# Editing a nanobody against a Streptomycetaceae cupin

The target, a ChrR-like cupin domain-containing protein from Streptomycetaceae: MTDLPKGWDIAHDGELAGTEWIPWGTDGRARAKIAARADGYHVAVVEAEPGYRTDPHIHENTEFFYLIEGRVSNQGHTITAGGLFAAAVGSEHNDFVAETKVKYLSIFKL

The starting binder, a 114-residue nanobody: QVQLVESGGGLVQVGGSLRLSCVVSGSTFGGIYMGWYRQAPGKRREMVADIWLGGLAGYAGSVKGRFTISRDNAKKTSYLQMNNVKPEDTGVYYCRLAGYTSYWGQGTQVTVSS

Predicted starting complex, target first:
Amino acid sequence: MTDLPKGWDIAHDGELAGTEWIPWGTDGRARAKIAARADGYHVAVVEAEPGYRTDPHIHENTEFFYLIEGRVSNQGHTITAGGLFAAAVGSEHNDFVAETKVKYLSIFKL
Amino acid sequence: QVQLVESGGGLVQVGGSLRLSCVVSGSTFGGIYMGWYRQAPGKRREMVADIWLGGLAGYAGSVKGRFTISRDNAKKTSYLQMNNVKPEDTGVYYCRLAGYTSYWGQGTQVTVSS
């Protein structure tokens, strides 16, 4: 029974399973758990229903995305499980749609 | 339009307590993240505490154990309870609502005096 080392955050599966889902986006079709955070970065585990869309936005900070399950259409490109993207600061994100039920990681800084 | 209004700042003696409030108006509220930040003169604005819609809270090391953040989603309000305040807690405290876009309040002054 050891406290975490200073500056570390670890999400064990038992703790993550007990974490409450929060609504994600404005569509009503997605939910997330905030699994870990460090230095202003957050790692969200997101689940979304088919048809989920994000609102258009400009990235204020770099976003990383990793698709665990399902298929998305993103900026005109199809991404299937195991695929990912990185979006640089200042880039426009205006075409993201879950084509199936999906599960993914979103890693972003606030 | 989205507006954040902080209140509850003022003068507080070392070791005392103060509660800050931030009311959000003009939004659908969809704010999954609310935070409190502070800035002392000549210093950078720093995170003090934050809280996600589900209640997950985080704290800067310098305030952990002394400050408590909470939110009342029905009132679109975030609270920062400041206990056992120290001189280094002096600064302007800002509320933040974040999602795709960040919104900031205009700030409320907290001054800790001996």

Residues are numbered sequentially along each chain, not by an antibody scheme. Nothing here is measured in a lab: all structures and outcomes are computed.

The site combines the target's strand residues Ile34, Arg37, His42 and Phe108 with neighbouring loops. From the binder's CDR2, Trp52 lies against target Ile22, Trp24, Ile34, His42, Phe108 and Leu110, a largely hydrophobic patch, while Asp50 forms a salt bridge with target Arg37. From CDR3, Tyr100 rests on target Thr54, Asp55 and His57.

Each mutant is compared with the parent sequence, the best design up to that point.

## 1. Leucine in place of Gly54

This CDR2 edit is predicted to impair binding severely. The binder's Gly54 only grazes target Glu20 and Ile22, and with leucine the complex cannot be modelled reliably. The loop may need glycine's small size or its backbone freedom.

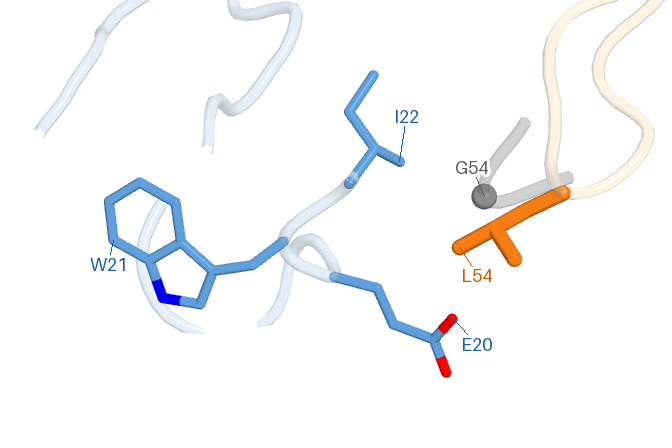
Leucine in place of Gly54, with the old side chain gray, the new one orange and target Glu20, Trp21 and Ile22 blue. Each close-up shows one of several predicted models, with close polar atoms joined by dashes; a bond that most other predictions lack is treated as absent in the text.

## 2. Tyrosine in place of Gly54

Tyrosine is predicted to impair binding. Glycine's light touch on target Glu20 and Ile22 gives way to an uncertain arrangement. Tyrosine is larger than leucine yet costs less, so bulk alone cannot explain both results.

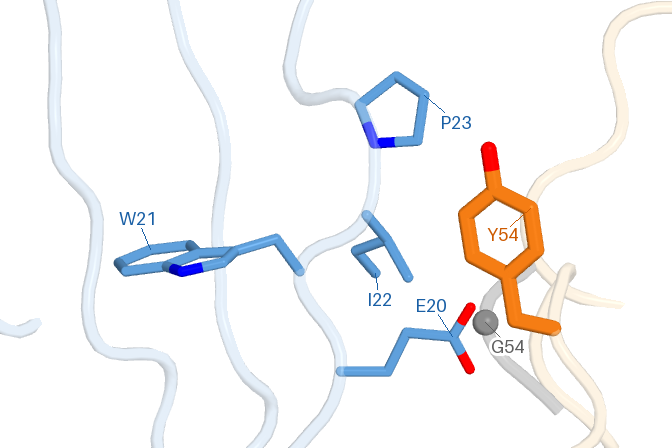
Tyrosine in place of Gly54, near target Glu20, Trp21, Ile22 and Pro23.

## 3. Alanine in place of Gly54

Alanine is predicted to impair binding, again leaving no dependable placement beside target Glu20 and Ile22. Since even a methyl group is unwelcome, the loop plausibly uses backbone angles that come easily only to glycine. Gly54 stays.

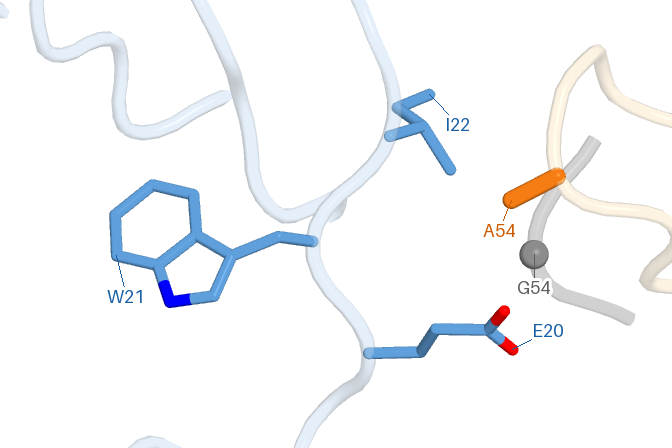
Alanine in place of Gly54, near target Glu20, Trp21 and Ile22.

## 4. Glycine in place of Leu56

Removing this CDR2 side chain is predicted to impair binding. The binder's Leu56 sits against target Ile34, whereas glycine makes no lasting contact. Lost packing, a floppier loop or both could be responsible, and leucine is retained.

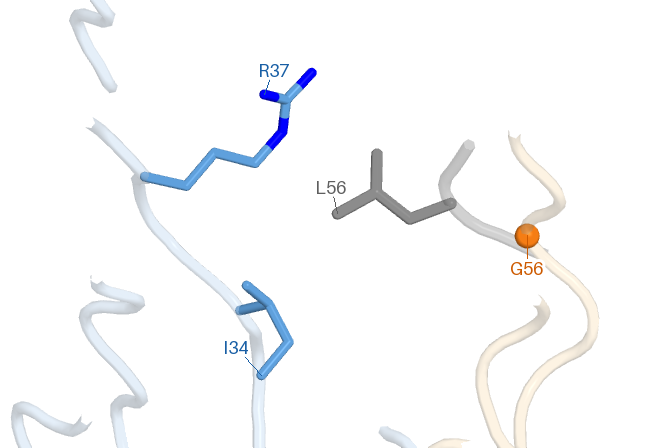
Glycine in place of Leu56, near target Ile34 and Arg37.

## 5. Glutamine in place of Ile32

This CDR1 edit is predicted to improve binding. The binder's Ile32 packs against target Trp24. Glutamine keeps that contact and adds hydrogen bonds to the backbone of target Pro23 and Gly25. The likely advantage is a side chain that can lie along the ring while its amide reaches exposed backbone. Gln32 joins the parent sequence.

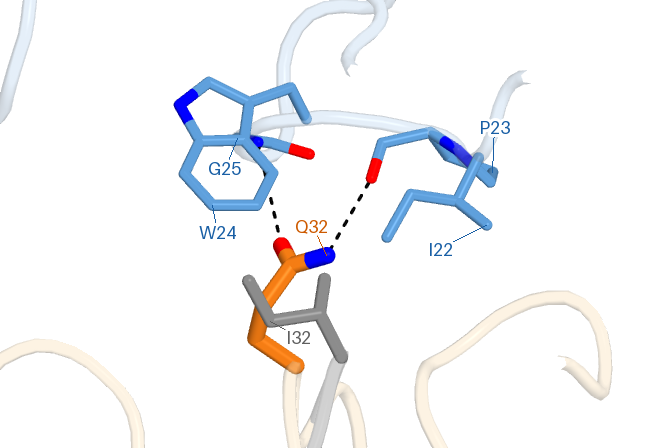
Glutamine in place of Ile32, near target Ile22, Pro23, Trp24 and Gly25.

## 6. Aspartate in place of Tyr33

A large loss follows: aspartate is predicted to impair binding sharply. The binder's Tyr33, in CDR1, leans on target Leu110, but the mutant has no trustworthy docking arrangement. A short, charged side chain is probably a poor partner for that nonpolar surface.

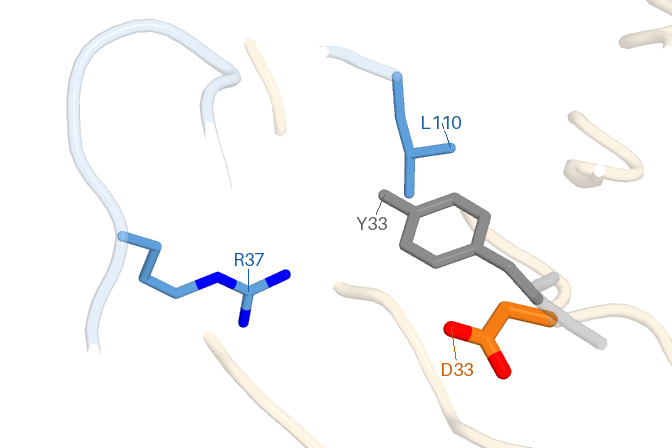
Aspartate in place of Tyr33, overlaid on the parent's pose, near target Arg37 and Leu110.

## 7. Isoleucine in place of Leu56

Predicted binding is essentially unchanged. In the current parent, Leu56 packs against target Ile22 and Ile34, while isoleucine merely brushes Glu20. Leucine's particular packing therefore seems dispensable, though without a gain the edit is not kept.

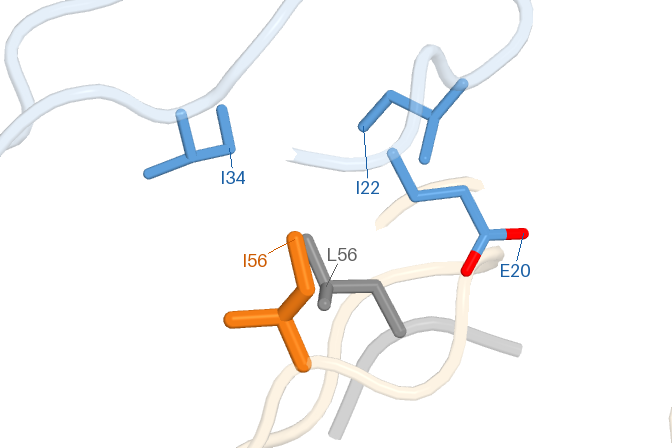
Isoleucine in place of Leu56, near target Glu20, Ile22 and Ile34.

## 8. Leucine in place of Tyr33

Leucine here is predicted to impair binding. Like tyrosine it touches target Leu110, and the binder's Ala98 now does too. However, binder Gln32 loses its packing on Trp24, Arg96 leaves Leu110, and Tyr100 loses a hydrogen bond to the backbone of target Asp55. The aromatic ring may help position the surrounding loops.

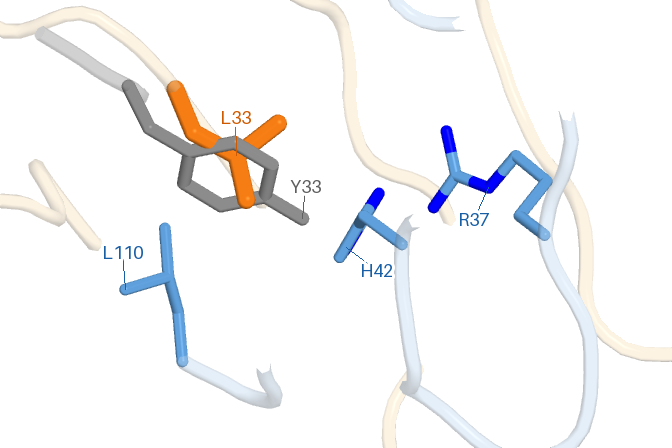
Leucine in place of Tyr33, near target Arg37, His42 and Leu110.

## 9. Glutamate in place of Tyr33

Glutamate is predicted to impair binding heavily. Tyrosine's contact with target Leu110 is replaced by a complex too uncertain to interpret. Both acids fare worse than leucine, which suggests that negative charge adds to the cost of losing the ring, even with target Arg37 nearby.

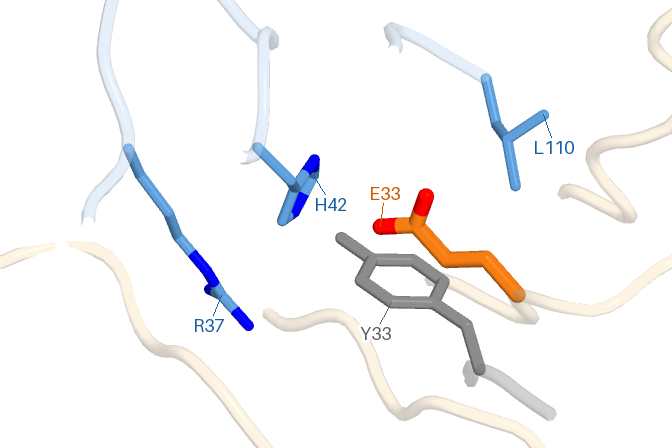
Glutamate in place of Tyr33, near target Arg37, His42 and Leu110.

## 10. Isoleucine in place of Arg96

This CDR3 edit is predicted to impair binding greatly. The binder's Arg96 packs against target Leu110, and isoleucine yields no convincing bound structure. A hydrophobic neighbour does not guarantee that a hydrophobic replacement will suit. Arginine's reach or charge may matter, but this mutant cannot separate them.

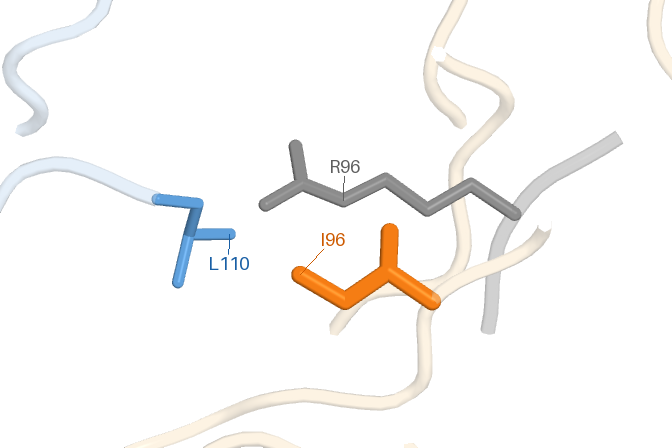
Isoleucine in place of Arg96, near target Leu110.

## 11. Leucine in place of Gly99

Adding this side chain to CDR3 is predicted to improve binding. The binder's Gly99 scarcely reaches target Leu110, whereas leucine packs against Trp24 and Phe108, apparently filling spare room beside their rings.

Elsewhere, binder Arg96 gains a salt bridge to target Glu60, and Tyr100 meets His59 and trades its hydrogen bond to the Asp55 backbone for a backbone-to-backbone bond with Glu60. Binder Trp52 leaves His42, and Leu56 leaves Ile34. Leu99 is carried forward alongside Gln32.

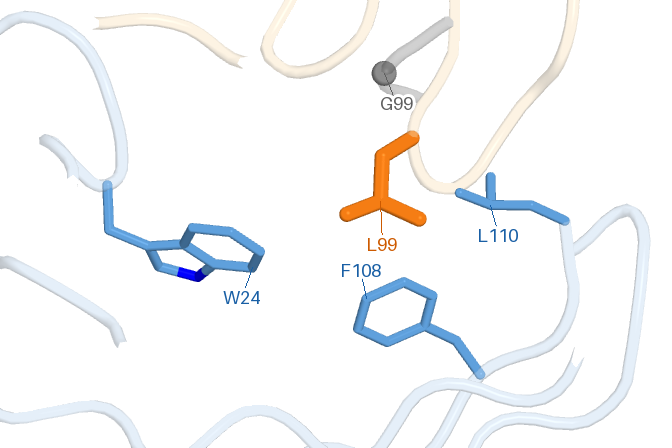
Leucine in place of Gly99, near target Trp24, Phe108 and Leu110.

## 12. Isoleucine in place of Leu53

This CDR2 edit leaves predicted binding about level. The binder's Leu53 rests on target Pro23, and isoleucine shifts to Ile22. Among other changes, binder Trp52 regains His42, while Gln32 loses its bond to the Gly25 backbone. The gains and losses may cancel, and leucine stays.

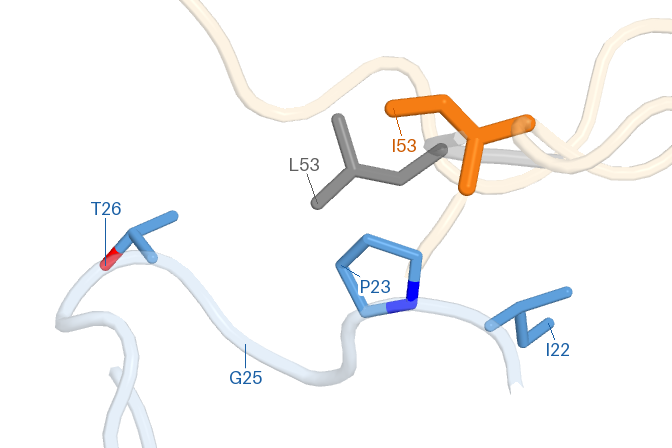
Isoleucine in place of Leu53, near target Ile22, Pro23, Gly25 and Thr26.

## 13. Aspartate in place of Leu56

Little change in binding is predicted. Leu56, now against target Glu20 and Ile22, gives way to an aspartate that forms a salt bridge with Arg37. Binder Trp52 gains a hydrogen bond to His42 but loses Ile22, and Gln32 loses its packing on Trp24. The new charge pair seems only to offset what is given up, so the edit is dropped.

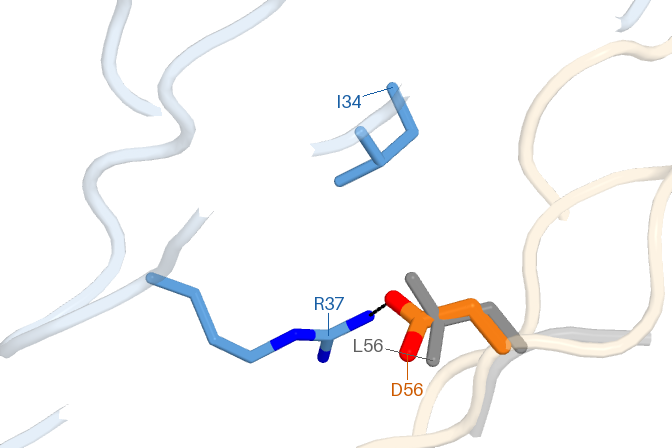
Aspartate in place of Leu56, with the parent overlaid on the mutant's pose, near target Ile34 and Arg37.

## 14. Valine in place of Tyr33

Valine is predicted to impair binding. It preserves the contact with target Leu110, and binder Trp52 regains His42, but Tyr100 loses its backbone bond to target Glu60. As with leucine, touching Leu110 appears insufficient to replace tyrosine's ring.

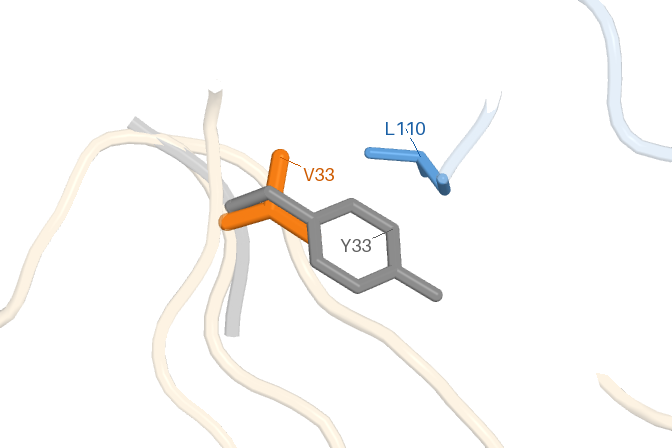
Valine in place of Tyr33, near target Leu110.

## 15. Isoleucine in place of Leu56

With Leu99 now present, this edit again makes no clear difference to predicted binding. Leucine's packing on target Glu20 and Ile22 becomes a faint touch on Thr19 and Ile34. Binder Tyr100 gains a hydrogen bond to target Tyr52 while losing its contacts with His59 and Glu60. Position 56 seems tolerant of different side chains, and the parent sequence stands.

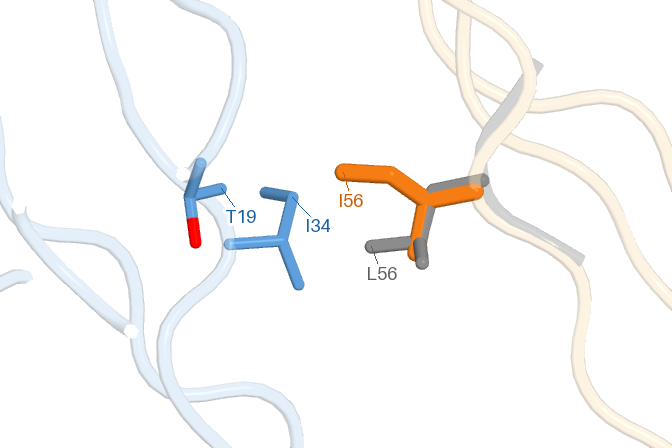
Isoleucine in place of Leu56, with the parent overlaid on the mutant's pose, near target Thr19 and Ile34.

## 16. Serine in place of Phe29

Serine at this CDR1 position is predicted to improve binding. The binder's Phe29 only skims target Asp55, and serine has no persistent contact. Binder Leu56 returns to Ile34, but the Arg96 salt bridge to Glu60 disappears, as do the Tyr100 contacts with His59 and Glu60. These contacts do not explain the gain, which might come from a change in how CDR1 sits. Ser29 enters the parent sequence.

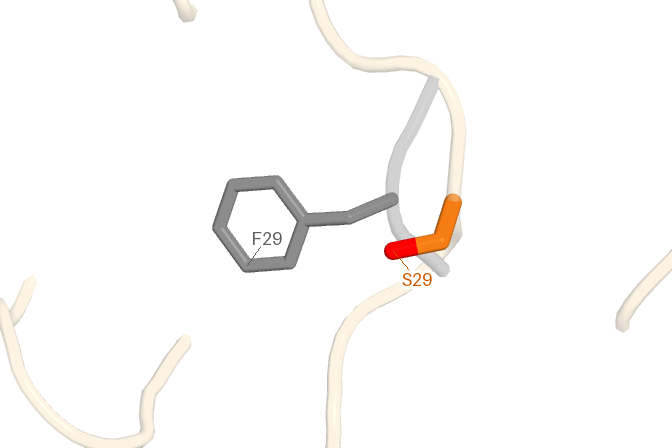
Serine in place of Phe29, with the parent overlaid on the mutant's pose and no target residue close enough to draw.

## 17. Tyrosine in place of Leu53

The edit is predicted to impair binding. Both side chains pack against target Pro23, and binder Arg96 even recovers its salt bridge to Glu60, so the contacts leave the loss unexplained. Since isoleucine is tolerated, a compact aliphatic residue may fit better than a ring. Leu53 stays.

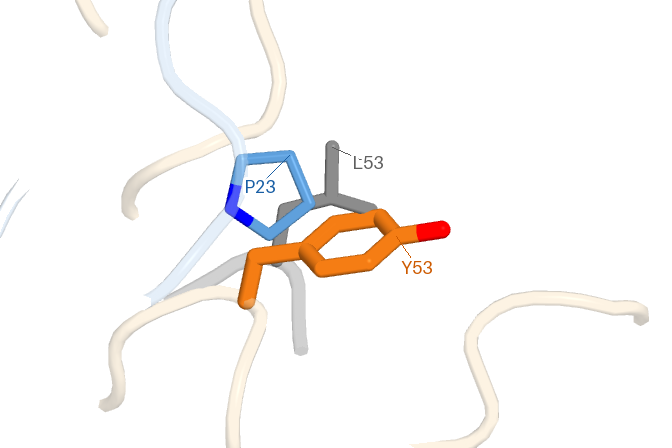
Tyrosine in place of Leu53, near target Pro23.

## The resulting design

The best design is mutant 16, which carries Ser29, Gln32 and Leu99: QVQLVESGGGLVQVGGSLRLSCVVSGSTSGGQYMGWYRQAPGKRREMVADIWLGGLAGYAGSVKGRFTISRDNAKKTSYLQMNNVKPEDTGVYYCRLALYTSYWGQGTQVTVSS

It is predicted to bind far better than the starting nanobody, with moderate confidence in the modelled interface.

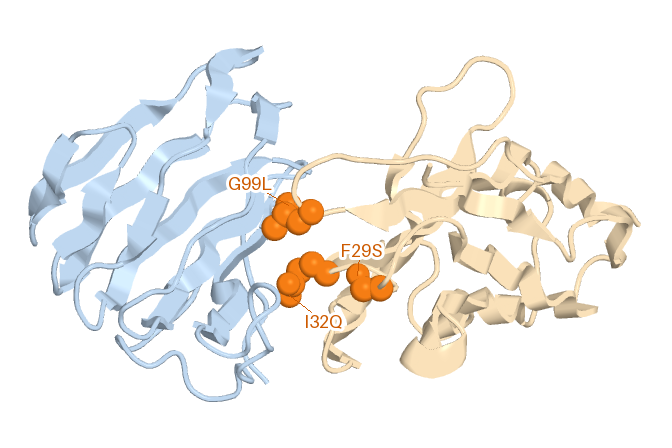
The whole final complex, with the target pale blue, the binder pale orange and the side chains that differ from the start as orange spheres.

## What this target wants from a binder

The predictions favor nonpolar packing over target Ile22, Trp24, Ile34, Phe108 and Leu110. The binder's Trp52 spans this patch, leucine at 99 adds packing on Trp24, Phe108 and Leu110, and Tyr33 and Arg96 also press on Leu110. At the margin, glutamine at 32 supplies an amide for the backbone of target Pro23 and Gly25.

Binder Asp50 pairs with target Arg37, Tyr100 rests on Thr54 and His57, and Ser102 hydrogen-bonds to Glu60. These positions, like Trp52, are never edited, so their importance is inferred from the structure alone.

The predictions also favor glycine at 54, leucine or isoleucine at 53, and serine over phenylalanine at 29. Position 56 accepts leucine, isoleucine or aspartate. They argue against glycine at 56, tyrosine at 53, isoleucine at 96, any of the side chains tried at 54, and replacing Tyr33 with an aliphatic residue or, above all, an acidic one.